# Mutating a minibinder against a Streptomyces XRE family regulator

The target is a DNA-binding XRE family transcriptional regulator from Streptomyces.

Target sequence: MTERVKARIHVRRSLPEPALRVALRKRAGLTQKELAEILGVDRTAIAHWEAGRRTPDGSRLDDYAEALEACKDAT

Starting binder sequence: MTLDELLEQLTPEERRVVEAAEGLYWSRRQGRRGPRARRRIIRRASVEALRRAARLLRQMPPAPGRVAIVLILFRAAEREARRRRAAQ

Modelled complex:
Amino acid sequence: MTERVKARIHVRRSLPEPALRVALRKRAGLTQKELAEILGVDRTAIAHWEAGRRTPDGSRLDDYAEALEACKDAT
Amino acid sequence: MTLDELLEQLTPEERRVVEAAEGLYWSRRQGRRGPRARRRIIRRASVEALRRAARLLRQMPPAPGRVAIVLILFRAAEREARRRRAAQ
């Protein structure tokens, strides 16, 4: 009997579109430098992520997604 | 540093705001608005307490919720700092 490999679609952390990333940060009243400090990354990483040129991976993806979600509660 | 170790370094006011922000974080993850009492604690906290608590939390190792809690405290401090400047 052929053993079947089950493909698992793991629920991955997702990010809003780049334009919304910028809007959320600004709505929360944060500069790129301040958000970078909160996340423990270089400011240019934020700039690249907001431009959609790079995607963070590993724990950086989780932290960034968490920060953006928290920015949604800025109101 | 663990959360318990962090709490040992905080003043009572700083501890209250961290615990309130943690509770707000967990409520929001469940799709709920946080309790009024916790929101009030954050709103009434001094800029200094909010900023120091956020600074110490940033120094902790990565953990679920840490970033969101730091952001809650940071934004509250910035709102209060702006309000204080506008009143002067």
């Amino acid at each position: 009997m052929t053993e079947r490999v089950k493909a698992r679609i793991h629920v991955r952390r997702s990010l809003p579109e780049p334009a919304l990333r910028v809007a959320l940060r600004k709505r929360a009243g944060l500069t790129q430098k301040e958000l970078a400090e909160i996340l423990g990354v270089d400011r240019t990483a934020i700039a690249h992520w907001e431009a959609g040129r790079r995607t963070p991976d590993g724990s950086r993806l989780d932290d960034y997604a968490e920060a953006l979600e928290a920015c949604k509660d800025a109101t | 540093m663990t959360l318990d170790e962090l709490l040992e370094q905080l003043t009572p006011e700083e501890r209250r705001v961290v615990e309130a922000a943690e509770g707000l974080y967990w409520s929001r993850r469940q799709g709920r608005r946080g309790p009024r009492a916790r929101r009030r604690i954050i709103r009434r906290a001094s800029v200094e307490a909010l900023r120091r608590a956020a600074r110490l939390l940033r120094q902790m190792p990565p953990a679920p919720g840490r970033v969101a809690i730091v952001l809650i405290l940071f934004r509250a401090a910035e709102r209060e700092a702006r309000r204080r400047r506008a009143a002067q």

Every structure and binding outcome here comes from computation, and none from measurement.

## R75E

What's the verdict on R75E?

Unfavorable, with weaker predicted binding than the starting design. R75, in the binder's helix 5, rests against target A28 and A74 and hydrogen-bonds to the backbone of A74. Glutamate only grazes those alanines, and the binder shifts position. The shorter, acidic side chain cannot donate that hydrogen bond, which may contribute to the loss. The starting design remains the current lead.

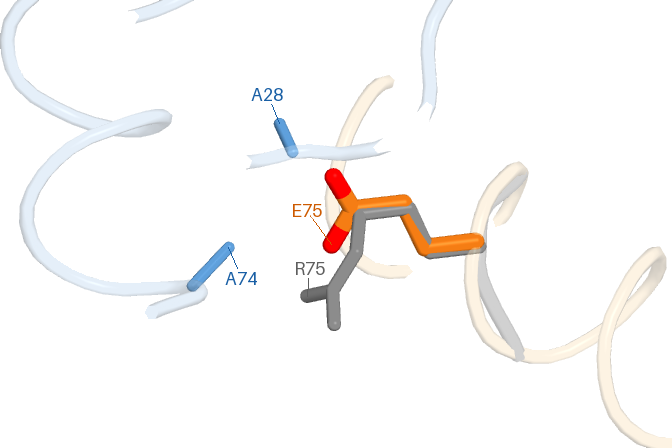
R75E near target A28 and A74, with the old binder laid onto the new pose, the old side chain gray, the new one orange and target residues blue. Throughout, dashed lines are the polar contacts of just the one model drawn; the text goes by what most predictions agree on, which may be fewer bonds.

## F74M

Does F74M reduce the binder's affinity for the target?

Yes, predicted affinity falls sharply. Binder F74, also in helix 5, lies against target L30, E34 and I38. With methionine there, the binder cannot be placed reliably on the target. Methionine is hydrophobic too, so the result suggests that the ring's broad, rigid shape matters.

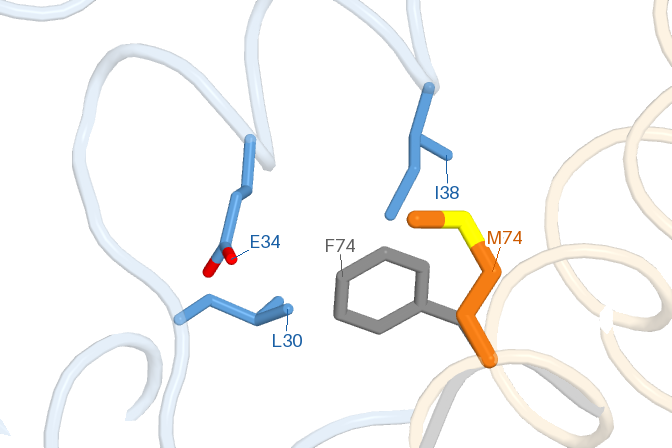
F74M laid onto the earlier design's pose, with target L30, E34 and I38.

## F74I

Put plainly, does F74I help or harm binding?

It harms predicted binding severely. Isoleucine replaces the ring that covers target L30, E34 and I38, and no dependable complex emerges. Its side chain is shorter and branches close to the backbone, so it probably cannot span the same surface.

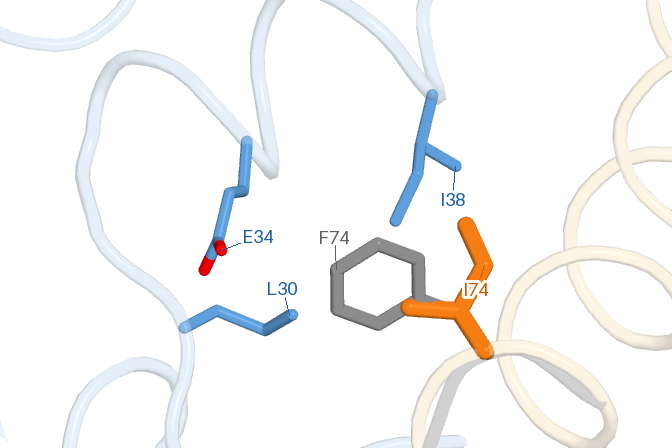
F74I superimposed on the earlier design's pose, beside target L30, E34 and I38.

## R66W

Is the R66W mutant predicted to bind the target more strongly?

No, it is predicted to bind far more weakly. R66, in binder helix 5, only brushes target I38, D63 and E66, yet the tryptophan mutant has no convincing docked position. A positive charge may be useful near those acidic residues even without close contact, and the bulky ring may also be hard to accommodate.

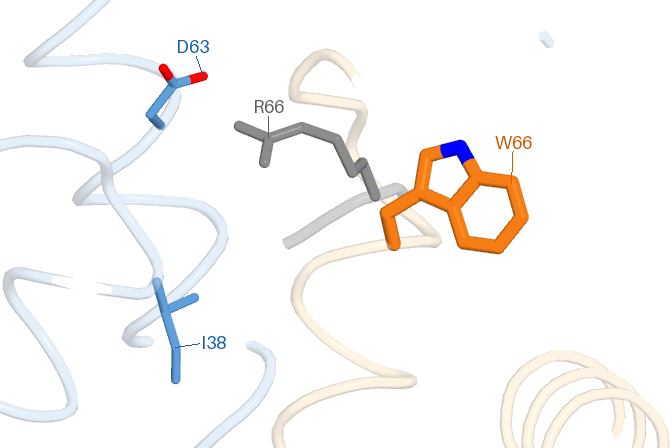
R66W with target I38 and D63.

## R58D

What's the binding verdict on R58D?

Unfavorable: much weaker computed binding. R58, in binder helix 4, makes only glancing contact with target E37 and I38. With aspartate, the binder's placement becomes uncertain. Reversing the charge beside target E37 plausibly turns attraction into repulsion, though the light contacts alone do not explain so large a drop.

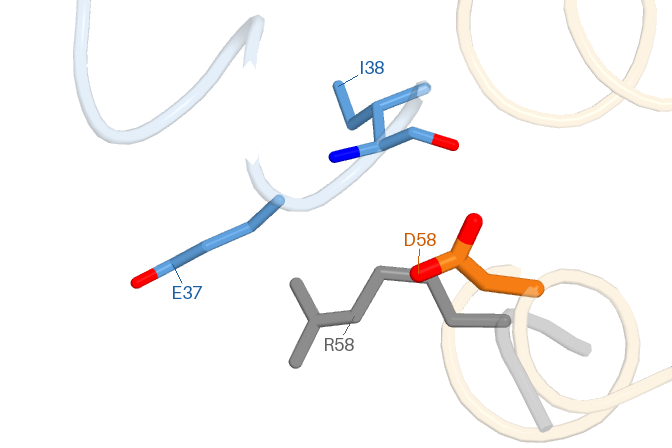
R58D with target E37 and I38.

## F74V

How does F74V fare?

Unfavorably, with weaker modelled binding. Where the binder's phenylalanine presses on target L30, E34 and I38, valine just reaches I38. Binder R58 now settles against target E37, but that apparently does not make up for the surface the smaller side chain leaves uncovered.

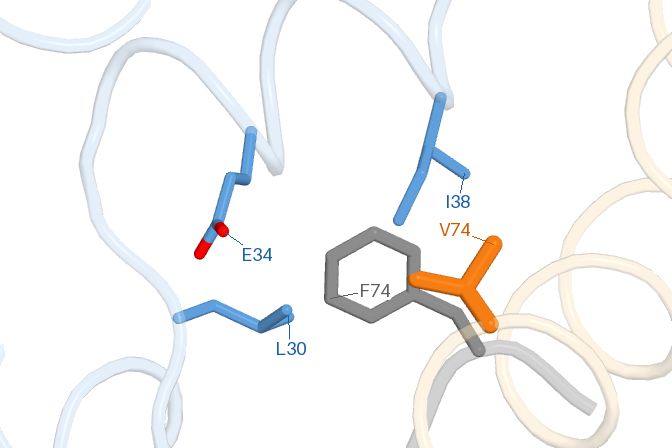
F74V with target L30, E34 and I38.

## V67F

Does V67F lower the binder's affinity?

Yes, affinity is predicted to decrease. V67, in binder helix 5, nestles against target L39, D63 and A67. Phenylalanine keeps these neighbors and adds target I38 and E66, but the binder moves. Its R58 meets target G40 and its R66 gains a backbone hydrogen bond to target E66, while its A68 loses contact with E66. The ring touches more of the target, but seemingly at the cost of the fit that valine allows.

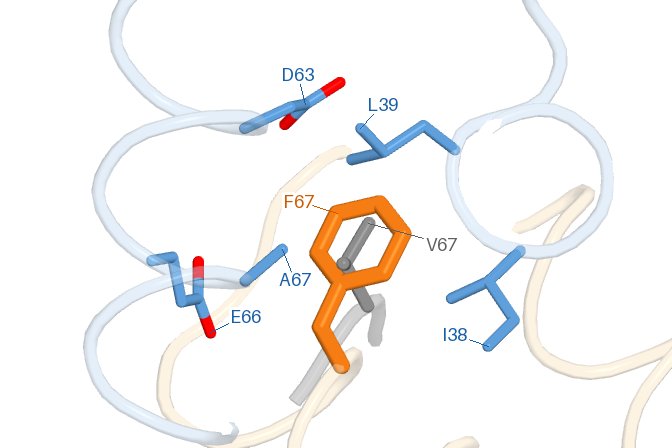
V67F among target I38, L39, D63, E66 and A67.

## A68S

In plain terms, does A68S help or harm?

Neither, really: predicted binding is about the same. A68, in binder helix 5, sits against target E66, and serine hydrogen-bonds to that residue through both backbone and side chain. The new bonds may only repay the cost of taking polar groups out of water. The mutation is not carried forward.

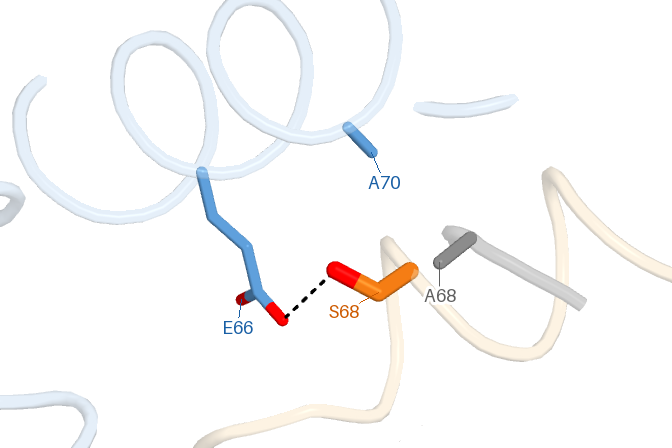
A68S with target E66 and A70.

## R66H

Is the R66H mutant expected to bind more tightly?

No, its computed binding is far weaker. Arginine's light touch on target I38, D63 and E66 gives way to a complex too uncertain to interpret. Histidine is much smaller than tryptophan and mostly uncharged at neutral pH, so their shared result points to the loss of arginine's charge or reach more than to bulk.

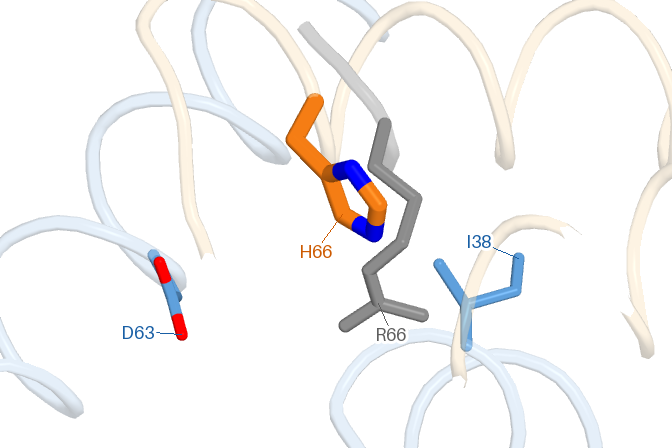
R66H with target I38 and D63.

## F74A

Where does F74A leave binding?

Weaker, according to the prediction. Alanine removes the binder's ring from target L30, E34 and I38, and no trustworthy binding position is found. This fits a need for a large side chain here, although the contacts do not explain why alanine costs less than methionine or isoleucine.

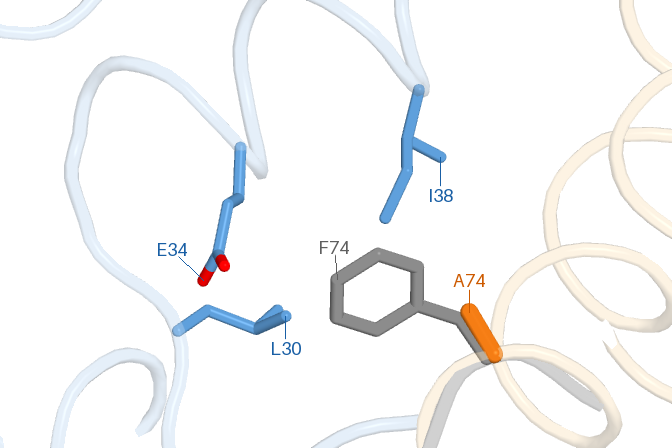
F74A laid onto the earlier design's pose, with target L30, E34 and I38.

## Y25R

What's the verdict on Y25R?

Unfavorable, as predicted binding weakens. Y25, in binder helix 2, hydrogen-bonds to target E66, whereas arginine finds no lasting partner despite its complementary charge. Elsewhere, binder R58 gains hydrogen bonds to the backbone of target I38 and L39. With bonds both lost and gained, the contacts leave the cause unclear.

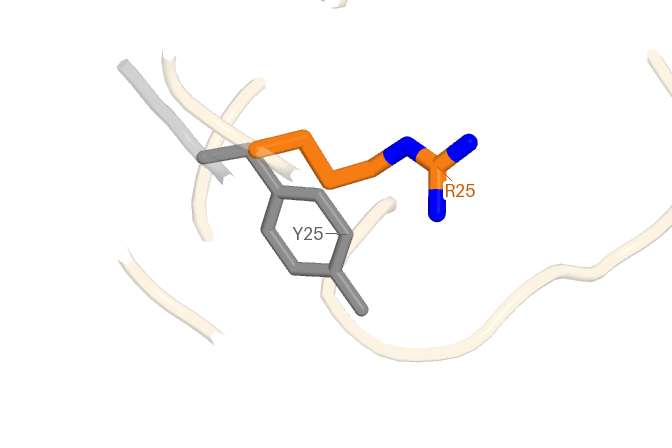
Y25R with the old binder laid onto the new pose and no target residue near enough to draw.

## R75N

Does R75N reduce affinity for the target?

Yes, computed affinity drops steeply. The mutation removes the arginine that lies along target A28 and A74 and bonds to the latter's backbone, and the binder has no well-defined placement. As with glutamate, a shorter polar side chain seems a poor match for this nonpolar patch. The starting design is still the current lead.

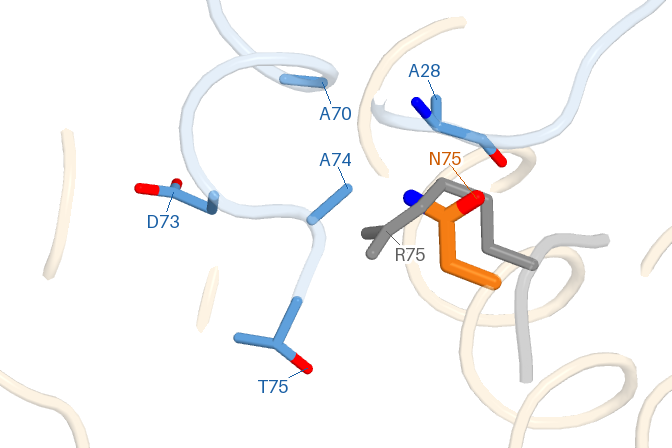
R75N with target A28, A70, D73, A74 and T75.

## Y25T

Simply put, does Y25T help or harm binding?

It helps predicted binding, and this mutant becomes the current lead. Threonine gives up tyrosine's hydrogen bond to target E66 and makes no persistent target contact, while the binder changes position. Arginine loses the same bond with the opposite outcome, so that bond does not account for either result. A small, neutral residue may let the binder settle better, but no new contact demonstrates this.

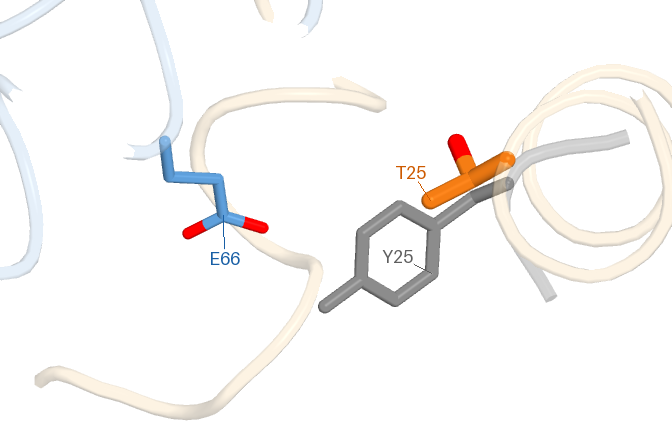
Y25T with target E66.

## F74M on the Y25T background

With Y25T in place, is the F74M mutant predicted to bind more strongly?

No, it is predicted to bind much more weakly than the current lead. Binder F74 contacts target L30, E34 and I38, while methionine holds on to I38 alone and the binder is displaced. A flexible chain again appears unable to stand in for the flat ring, so F74 stays.

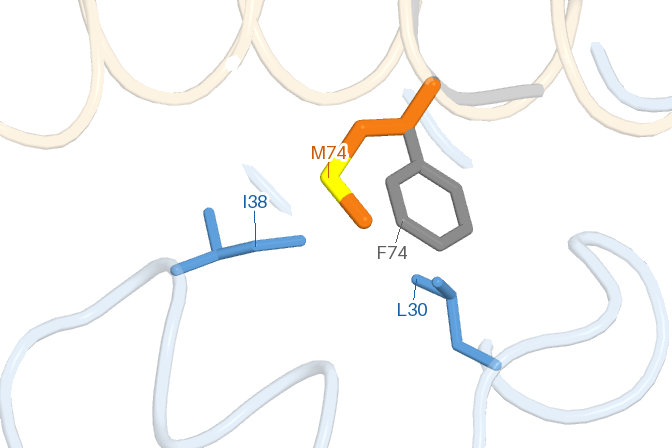
F74M near target L30 and I38, with the old binder laid onto the new pose.

## L71F

What's the binding verdict on L71F?

Favorable: stronger modelled binding. L71, in binder helix 5, sits against target L30, I38, A67 and A70. Phenylalanine keeps L30, I38 and A70, leaves A67 and extends to target C71 and A74. The binder repositions, so its F74 parts from target L30 and its R75 eases away from target A28 and A74. The larger ring probably fills this hydrophobic surface well enough to outweigh those losses. The current lead is now Y25T/L71F.

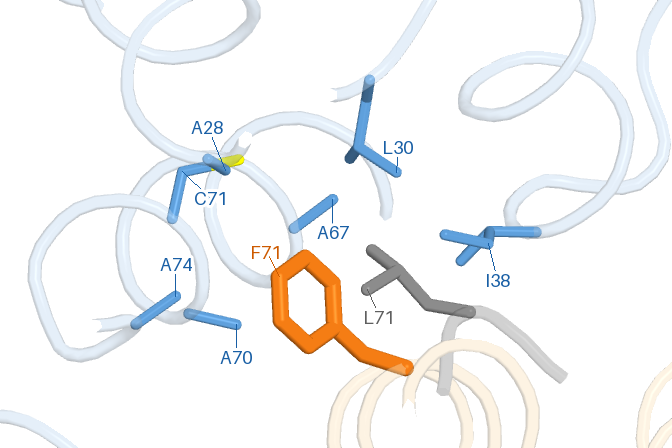
L71F among target A28, L30, I38, A67, A70, C71 and A74.

## R75V

How does R75V fare?

Favorably: predicted binding improves. In the current lead, binder R75 only skims target A28, L30 and A74, and valine makes just a faint contact with L30, so added packing does not explain the gain. With binder F71 now reaching target A74, a compact nonpolar residue may cost less than a long, underused charged one. Glutamate and asparagine, by contrast, are polar and replace an arginine that is still engaged. The current lead becomes Y25T/L71F/R75V.

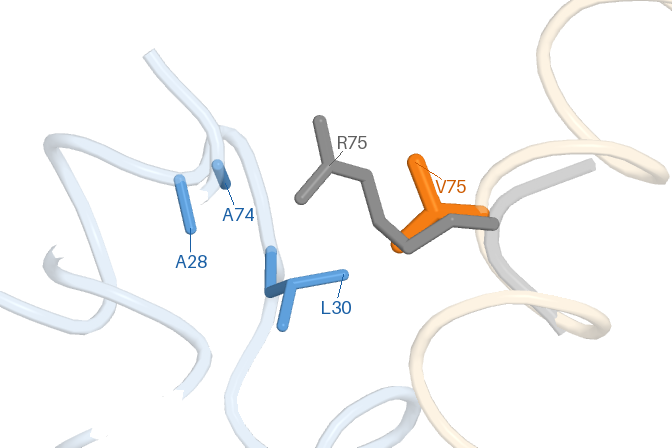
R75V with target A28, L30 and A74.

## E22S

Does E22S lower the binder's affinity?

No, predicted affinity holds about steady. Position 22 lies in binder helix 2, and neither glutamate nor serine keeps a consistent contact with the target. That probably explains why removing the charge matters so little. The current lead keeps E22.

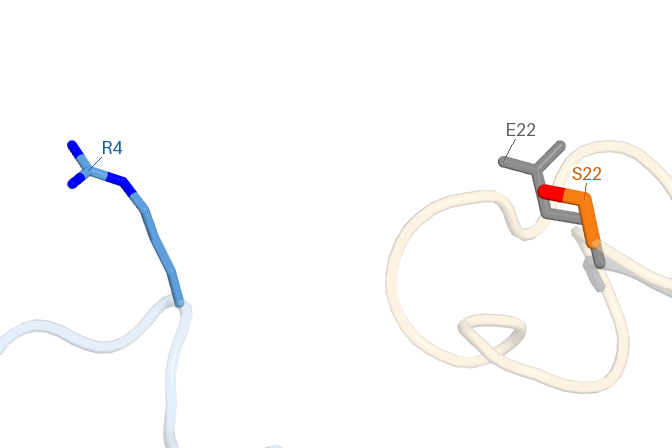
E22S with target R4.

## F74M on the Y25T/L71F/R75V background

Put plainly, does F74M help or harm in this setting?

It greatly harms predicted binding, and the mutation is dropped. Binder F74 now lies against target E34, E37 and I38, and methionine leaves the complex without a reliable arrangement. The ring seems just as necessary even though its neighbors have changed.

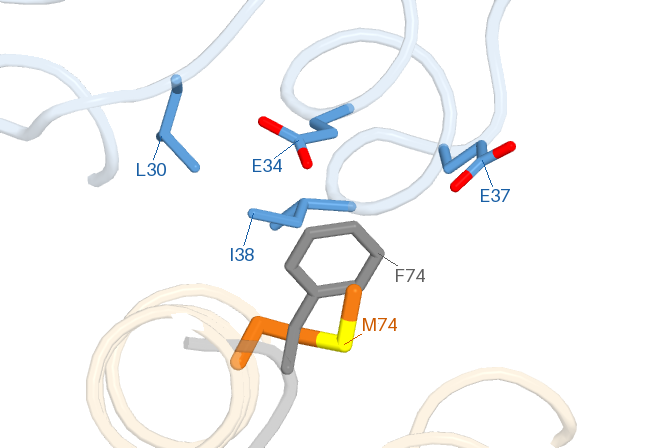
F74M with target L30, E34, E37 and I38.

## The resulting design

Which design comes out best overall?

Y25T/L71F/R75V does, with far better predicted binding than the start and a confidently modelled interface.

Final binder sequence: MTLDELLEQLTPEERRVVEAAEGLTWSRRQGRRGPRARRRIIRRASVEALRRAARLLRQMPPAPGRVAIVFILFVAAEREARRRRAAQ

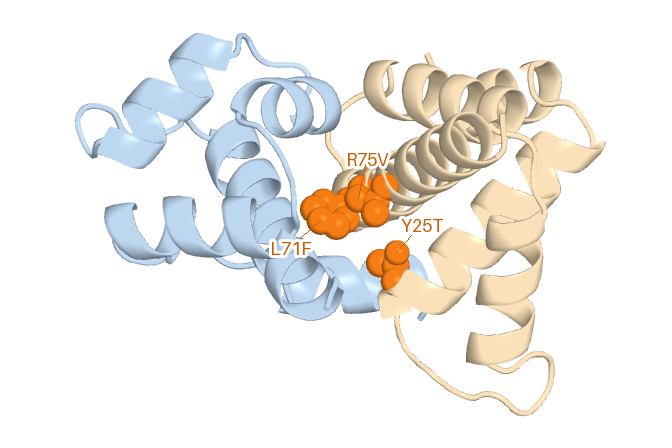
The whole final complex, with the target pale blue, the binder pale orange and the side chains changed by Y25T/L71F/R75V as orange spheres.

## What does this target want from a binder?

The predictions favor a helix that lays a hydrophobic face across target L30, I38, L39, A67, A70, C71 and A74. Binder helix 5 supplies it: F71 spans the patch from target L30 and I38 to C71 and A74, V70 rests on target I38, and F74 covers target E34, E37 and I38. Size has to suit each site. Phenylalanine is preferred at binder positions 71 and 74, while compact valine does better at 67.

Around that face, the models favor arginine near the target's acidic residues. In the final complex, binder R66 forms a salt bridge with target D63, and binder R58 hydrogen-bonds to the backbone of target E37 while leaning on I38. The backbone of binder G65, V67 and A68 hydrogen-bonds to target E66, and binder P62 touches target S59. Binder E78 remains near the like-charged target E34, a pairing these mutants leave untested.

The predictions also favor threonine at binder position 25 and, once F71 is present, valine at 75, though neither makes much contact. They argue against replacing the binder's F74 with a nonaromatic residue, putting a large ring at 67, giving up R58 or R66, placing arginine at 25, or using a shorter polar side chain at 75.